The target is a baseplate protein J-like domain-containing protein from Enterobacterales.

Target sequence: MGLSASIAGLTTDRIYFEHDAPRGPGTANVYLLLDAGVSSAPFIDLVNNTVMGQGNHGHGDDVLCIAMPETQYDLNVVLYLYSSAVLTDEERELLKASASNLIRCAFRQNSGYDVEKTWPYARFSMSRLGEELHNTFPEIESVVFSRGDILSDLDVPRLRALGVTFG

Starting binder sequence: NLLREKLKELYEEAEEALKEFHEEIEKVEDEKQKERAKRAKAALFIVRVLIEIELKENPNVSEEAYEHLKKLYEESKENVEKALQ

Predicted complex (target, then binder):
């Protein structure tokens, strides 16, 4: 996981600009939204060192690149399985672990599932997360979340604590 | 390699585009339009930085890296053009 992965994962909708002279007149901040599993500090340092070396060709402002601020949330999830889903204890634990991993992928904290993720300036939908769980795990009849949707500003929602249990 | 040379050309295109857009944005009188254009240009500025980083850090530019950076350049440039319309 190196520099190429950081660049490959970056799209124009992950680059956010703060225009209100955040560090005084003639300054601007650029925020980069990076996924979990990519070390942001070395990449952000490299971006800033490159900006300083370029001398702000044609831009005019003193630009500082910053990793997107994070807001931490707690989430508890109850999975109800179809009565027809006959699983061993080991299979149940694997399902719980896989569901937990999918949920953390949505919060950009794990990889392995291609699911809708959290974004700045957005609504993160629990009903959509439930849909992702149903589509991935046919054994699941119902999903109950401990909270409703998350509305973000100039921040990216992350999980502080995640509890997944069977109902 | 050949993709490295193409990426250098893309860098030069981005640098020229940024210079031209800077001058165009300075001429915009509507403050809301000027602000939208500055925001769009900031993304293009970062794309130029990413191209430079790829060139500095990778002696062999992959096709995936080149195509990705080219897409970012084209999208960010188009966004500035739309903001200036």
């Amino acid at each position: 996981m190196g520099l190429s992965a950081s660049i490959a994962g970056l799209t124009t909708d992950r680059i956010y600009f703060e225009h209100d002279a955040p560090r005084g007149p003639g300054t601007a901040n650029v925020y980069l939204l990076l996924d979990a599993g990519v070390s942001s500090a070395p990449f952000i340092d490299l971006v800033n060192n490159t900006v300083m070396g370029q001398g702000n060709h044609g831009h005019g402002d003193d630009v500082l690149c910053i990793a997107m601020p994070e807001t931490q949330y707690d989430l508890n999830v109850v999975l109800y399985l179809y009565s027809s889903a006959v699983l061993t204890d080991e299979e149940r634990e694997l399902l719980k672990a896989s569901a937990s991993n999918l949920i953390r992928c949505a919060f950009r904290q794990n990889s392995g599932y291609d699911v809708e993720k959290t974004w700045p300036y957005a609504r993160f939908s629990m009903s959509r997360l439930g849909e992702e769980l149903h589509n991935t795990f046919p054994e699941i009849e119902s999903v109950v979340f401990s909270r409703g949707d998350i509305l973000s500003d100039l921040d990216v929602p992350r999980l502080r604590a995640l509890g997944v249990t069977f109902g | 390699n050949l993709l490295r040379e193409k990426l250098k050309e893309l860098y030069e295109e981005a640098e020229e585009a940024l210079k031209e857009f800077h001058e165009e944005i300075e001429k915009v009188e509507d403050e809301k339009q000027k602000e939208r254009a500055k925001r769009a240009k900031a993304a293009l500025f970062i794309v130029r930085v990413l191209i430079e980083i790829e060139l500095k850090e990778n002696p062999n530019v992959s096709e995936e890296a080149y195509e990705h950076l080219k897409k970012l350049y084209e999208e960010s440039k188009e966004n500035v053009e739309k903001a200036l319309q």

All structures and binding effects described here come from computed models of the complex, not from measurements.

## Mutant 1: I46→R/L72→F

With I46→R/L72→F, predicted binding is much weaker than for the starting design. Binder I46, on helix 2, originally rests against target I15 and V30, while L72, on helix 3, meets target L10 and T11. The mutant cannot be placed reliably on the target. A charged arginine plausibly suits the nonpolar patch poorly, but its effect cannot be separated from that of the bulkier phenylalanine.

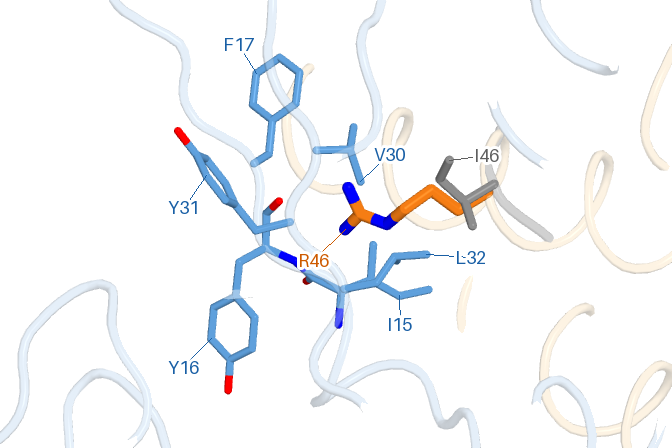
I46→R laid onto the earlier pose near target I15, V30 and L32, with the old side chain gray, the new one orange and target residues blue. The close-ups each come from a single predicted structure, whose polar contacts are dashed; the text goes by what most predictions agree on, which may be fewer bonds.

## Mutant 2: E15→Q

E15→Q, on helix 1, leaves predicted binding about the same. The glutamate hydrogen-bonds to target H57, whereas the neutral glutamine finds no lasting partner, suggesting that this bond contributes little. The starting design remains the best design so far.

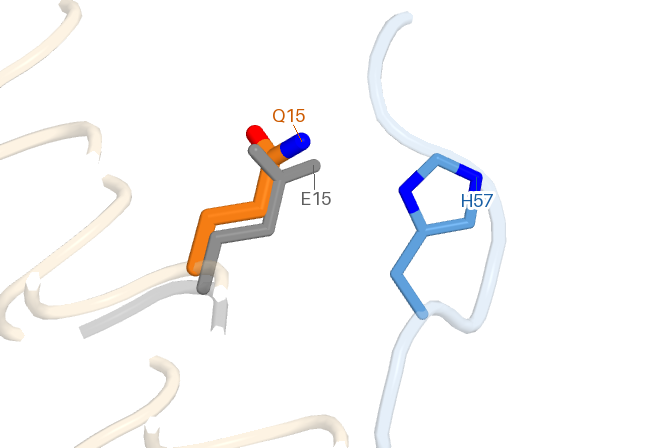
E15→Q beside target H57.

## Mutant 3: L50→R

L50→R makes the design far less likely to bind, by the model. The leucine sits on helix 2 against target L10 and F43, and with arginine no dependable bound arrangement emerges. These hydrophobic neighbors probably cannot compensate for the water that a charged group gives up on burial.

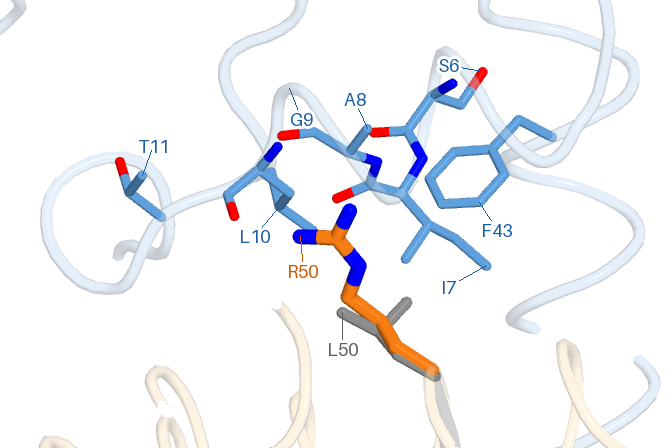
L50→R superimposed on the earlier pose, near target I7, L10 and F43.

## Mutant 4: L50→Y

Predicted binding is weaker with L50→Y than with the starting design. The placement is again uncertain, so the fate of the contacts with target L10 and F43 is unknown. Tyrosine avoids arginine's charge, which may explain the smaller penalty, but both replacements are larger and more polar than leucine. The site appears to prefer a compact nonpolar side chain.

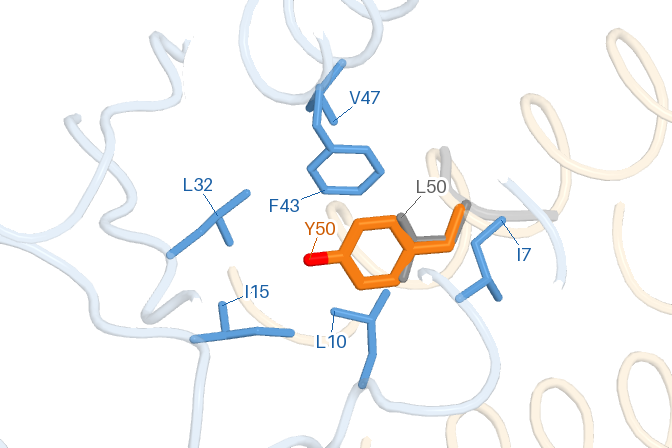
L50→Y among target L10, I15, L32 and F43.

## Mutant 5: R39→Q

R39→Q, on helix 2, gives stronger predicted binding. The arginine lies against target F17 and H19, hydrogen-bonding to H19 and to the F17 backbone. Glutamine keeps only the packing against F17, while binder K41 gains contact with target H59. Lost hydrogen bonds do not explain an improvement, but a shorter, neutral side chain may be easier to accommodate here. This mutant becomes the best design so far.

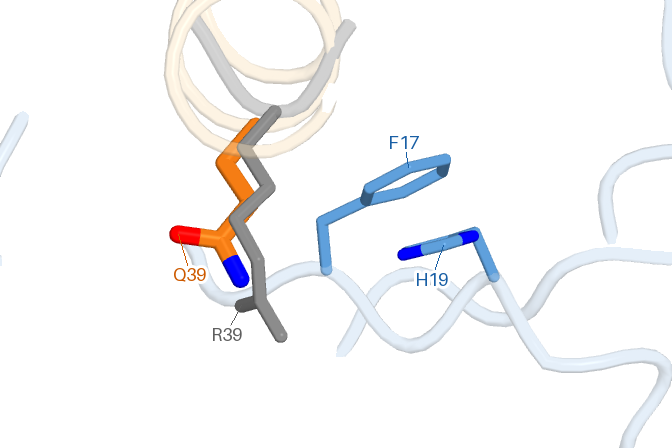
R39→Q next to target F17 and H19.

## Mutant 6: F45→Y

Adding F45→Y weakens predicted binding. The phenylalanine, on helix 2, nestles against target V51, H59 and V63, and tyrosine loses the V63 contact. Binder K41 also parts from target H59, and binder A43 from target I15, although binder E57 gains contact with target L46 and binder H68 bonds to the backbone of target A8. In this pose, the added hydroxyl seems to disturb the seating of the helix. F45 is retained.

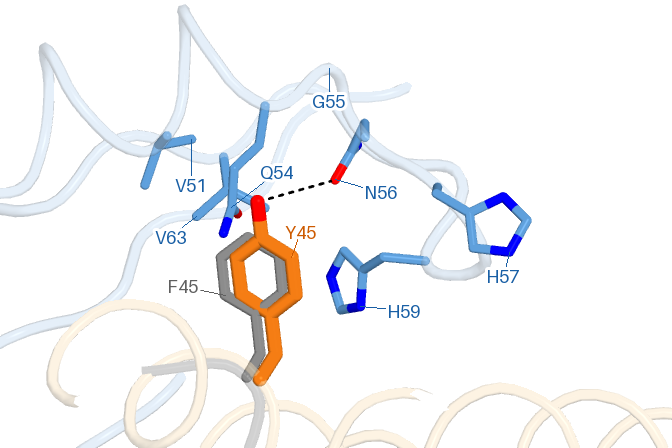
F45→Y with target V51, H59 and V63.

## Mutant 7: K71→R

The K71→R mutant is about as likely to bind, by the model, as the best design so far. Neither side chain engages the target consistently from this helix 3 position. Hydrogen bonds from binder E15 and R48 to target H57, and from binder K41 to the target H59 backbone, disappear without evident cost. The substitution is not kept.

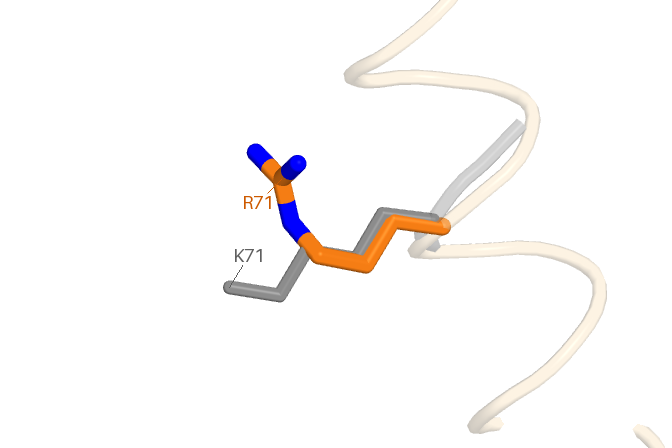
K71→R, with no target residue near enough to be drawn.

## Mutant 8: E54→S

E54→S makes the design more likely to bind, by the model. This helix 2 position is marginal to the interface: glutamate only grazes target I7, and serine only grazes target A5. The binder as a whole shifts, however. Its E35 trades a hydrogen bond with target H19 for one with the backbone of target A21, and its R36 and Q39 gain contact with target H19 and E18, respectively. On helix 1, E15 and H22 release target H57 and G58.

The benefit probably comes from this new seating against the target loop around H19, although the contacts do not show why serine brings it about. S54 is carried forward with Q39.

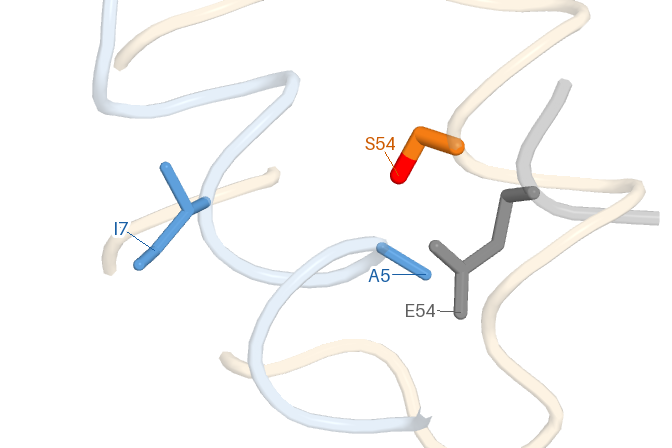
E54→S near target A5 and I7.

## Mutant 9: Q39→R

Restoring arginine with Q39→R weakens predicted binding. In the shifted pose, binder Q39 fits against target E18, H19, D20 and A28 and hydrogen-bonds to the backbone of target T27. Arginine still contacts this region but lacks the backbone bond. Binder R36 loses target H19, and binder E35 loses its bond to target A21 and approaches the like-charged target D61. Glutamine is thus preferred both before and after the shift, and it stays.

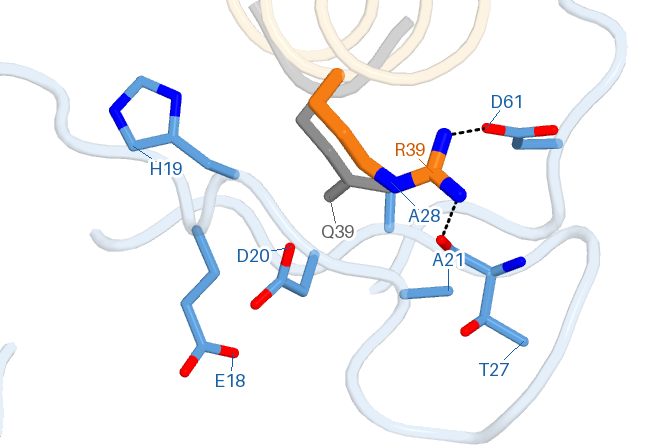
Q39→R among target H19, D20, T27, A28 and D61.

## Mutant 10: F45→Y

In the design carrying S54, F45→Y leaves predicted binding essentially unchanged. Tyrosine gives up target H59 but now keeps both V51 and V63 and hydrogen-bonds to target Q54, while binder A65 gains contact with target G9. Preserved packing against the valines may be why the hydroxyl is tolerated here, unlike in mutant 6. With no clear gain, F45 stays.

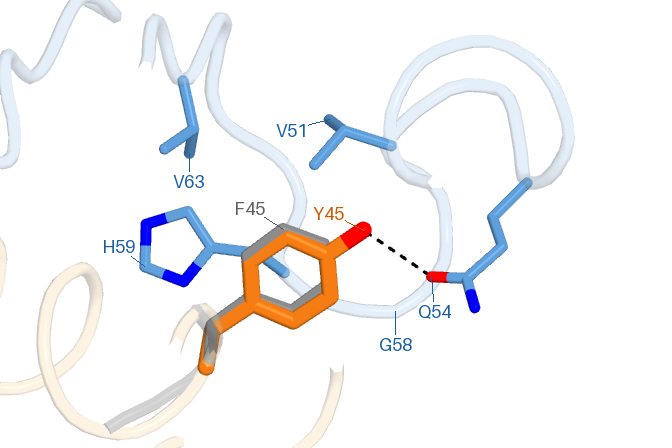
F45→Y beside target V51, Q54, H59 and V63.

## Mutant 11: N58→D

With N58→D, the design is less likely to bind, by the model. The asparagine, in the loop after helix 2, touches target A5, whereas aspartate has no stable contact. The binder moves, regaining starting contacts with target I15 and F17 but losing those with target E18, H19 and A21 that came with E54→S. Negative charge near this end of helix 2 may disfavor the newer pose, an inference consistent with both substitutions.

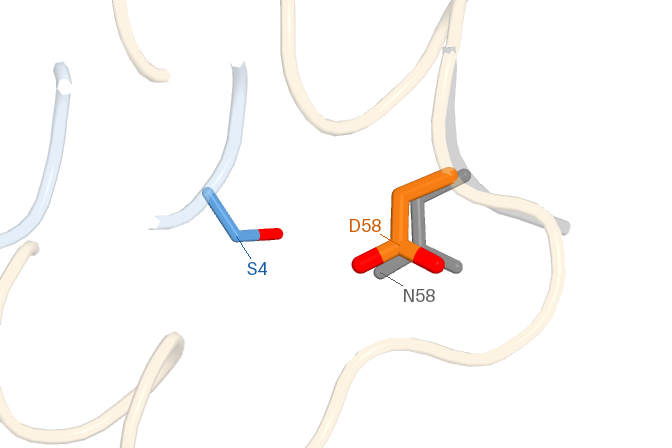
N58→D near target S4, with the old binder laid onto the new pose.

## Mutant 12: R36→K/Q39→K

Predicted binding is weaker for R36→K/Q39→K. Binder K36 only brushes target H19, against which arginine rested. Binder K39 keeps the bond to the target T27 backbone and adds a salt bridge to target D61, yet binder E35 loses its bond to target A21 and binder K41 leaves target H59. A new salt bridge therefore does not guarantee a gain. The result fits a preference for a neutral residue at 39, though either substitution could be responsible.

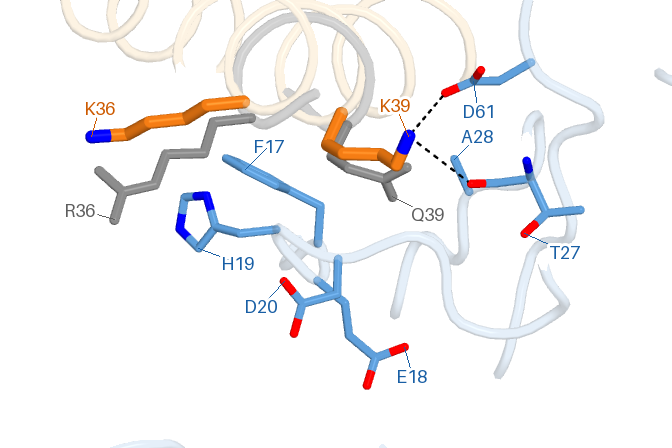
R36→K/Q39→K with target H19, T27 and D61.

## Mutant 13: R48→S

R48→S has no appreciable effect on predicted binding. The helix 2 arginine hydrogen-bonds to target Q54, while the much shorter serine makes no persistent contact, and binder N58 also loses target A5. These interactions appear dispensable, but the substitution offers no advantage and is not carried forward.

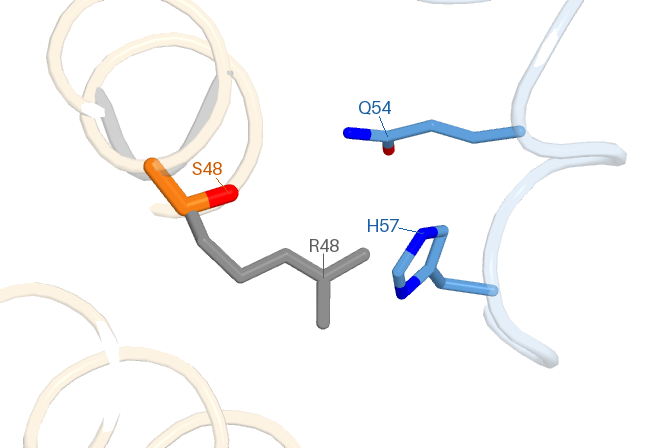
R48→S near target Q54 and H57.

## Mutant 14: F45→L/E52→R

The F45→L/E52→R mutant is much less likely to bind, by the model. Leucine holds none of the ring's contacts with target V51, H59 and V63. Binder R52 lies against target T50 and Q54 but lacks the glutamate's hydrogen bond to Q54. The pose shifts, and the contacts that binder E35, R36 and Q39 gained with E54→S are lost. Removal of the aromatic ring is a plausible cause, since tyrosine is better tolerated, but neither substitution is tested alone.

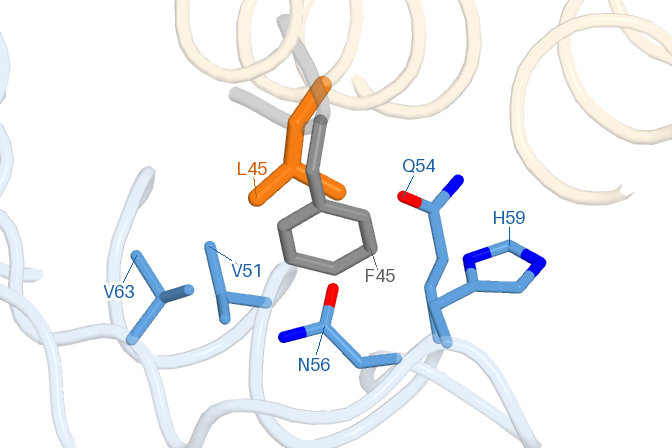
F45→L with target V51, H59 and V63.

## Mutant 15: K41→R/V47→L

Predicted binding is stronger with K41→R/V47→L, both on helix 2. Binder R41 preserves the lysine's hydrogen bond to target H59, though not its packing. Binder V47 scarcely reaches target I15, whereas the longer leucine settles against it. Binder E57 and N58 lose target A5, and binder L72 loses target T12. Fuller hydrophobic contact at 47 could explain the gain, but the arginine may also contribute. Both substitutions join the best design so far.

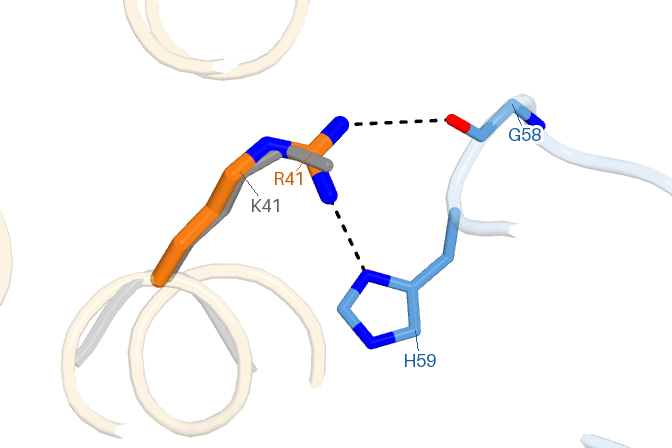
K41→R next to target G58 and H59.

## Mutant 16: A40→L/A43→P

A40→L/A43→P greatly weakens predicted binding. Both binder alanines lie against target F17, and the mutant yields no trustworthy pose. Proline lacks the backbone NH needed for helical hydrogen bonding and may distort helix 2, while leucine may crowd the F17 ring. Either or both could account for the loss.

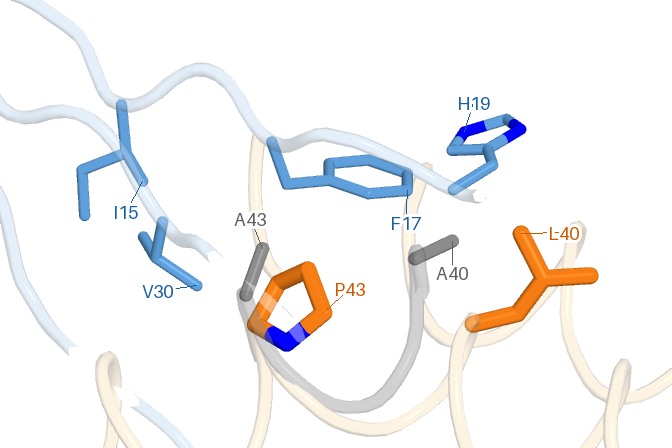
A40→L/A43→P near target I15, F17 and H19.

## Mutant 17: E52→D

By the model, E52→D leaves the design about equally likely to bind. The shorter aspartate retains the hydrogen bond to target Q54 but no longer lies against that residue, suggesting that the extra packing matters little. E52 is kept.

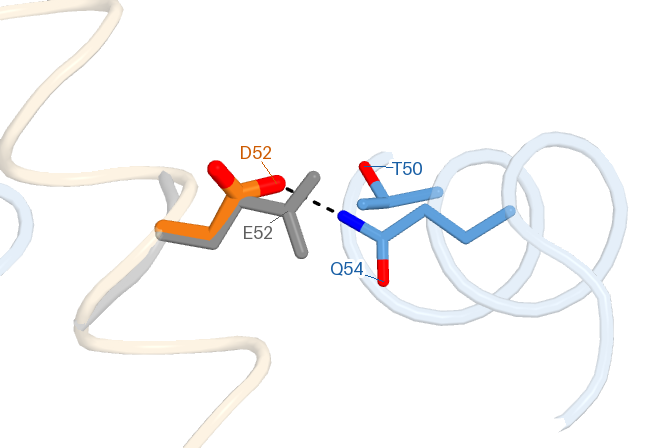
E52→D beside target T50 and Q54.

## Mutant 18: Y11→H

Predicted binding holds roughly steady with Y11→H. Neither ring makes sustained contact with the target from helix 1. Binder E52 loses its packing against target Q54, again without apparent cost. The substitution is not adopted.

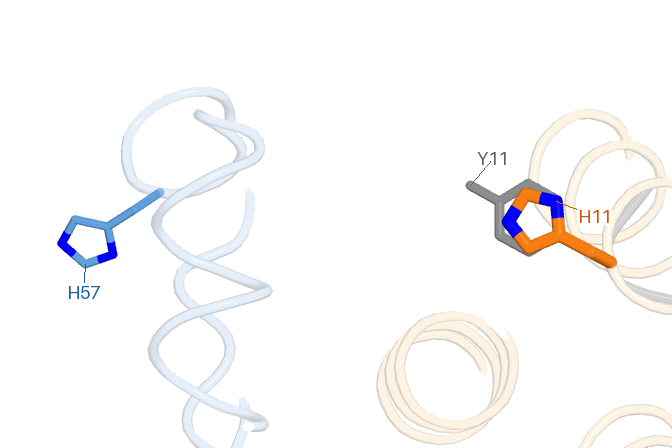
Y11→H near target H57.

## The resulting design and the target's preferences

The best design overall is mutant 15, which carries R39→Q/K41→R/V47→L/E54→S. Its predicted binding is much stronger than that of the starting design, and its interface is modelled with confidence.

Final binder sequence: NLLREKLKELYEEAEEALKEFHEEIEKVEDEKQKERAKQARAALFILRVLIEISLKENPNVSEEAYEHLKKLYEESKENVEKALQ

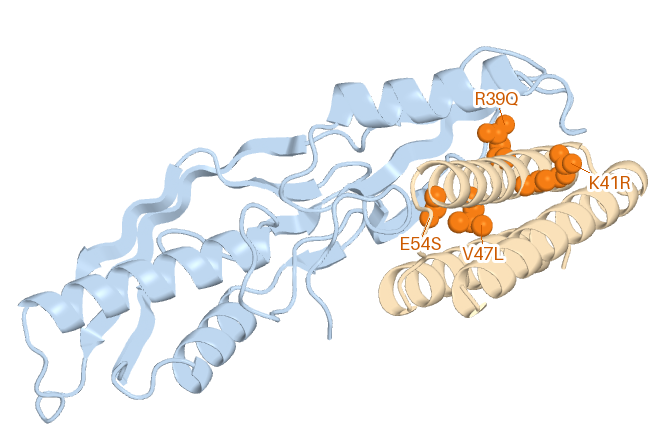
The whole final complex, with the target pale blue, the binder pale orange and side chains that differ from the start as orange spheres.

The predictions favor a binder whose helix 2 presents a continuous hydrophobic face. Binder F45 covers target V51 and V63, I46 meets target V30, V47, V63 and C65, L47 reaches target I15, and L50 lies against target T12 and F43. Binder V49 and I53 extend this face along the target helix around T50. The preferred pattern is an aromatic ring at 45, aliphatic side chains at 46, 47 and 50, and small helix-forming residues at 40 and 43 opposite target F17, although only 45 and 50 are varied alone.

Around this core, the models favor neutral glutamine at 39, bonded to the target T27 backbone, with binder E35 and R36 against the adjoining target loop and R41 bonded to target H59. Serine at 54 and asparagine at 58 fare better than the acidic residues tried there, apparently by influencing the pose. Helix 3 adds support, including a bond from binder H68 to the target T12 backbone. Binder positions 11, 15, 48, 52 and 71 tolerate the single substitutions tried.

The predictions argue against arginine or tyrosine at 50, arginine at 39 and negative charge at 54 or 58. On the less direct evidence of paired substitutions, they also discourage charge at 46, lysine at 39, loss of the ring at 45, and bulk or proline where helix 2 passes close to target F17.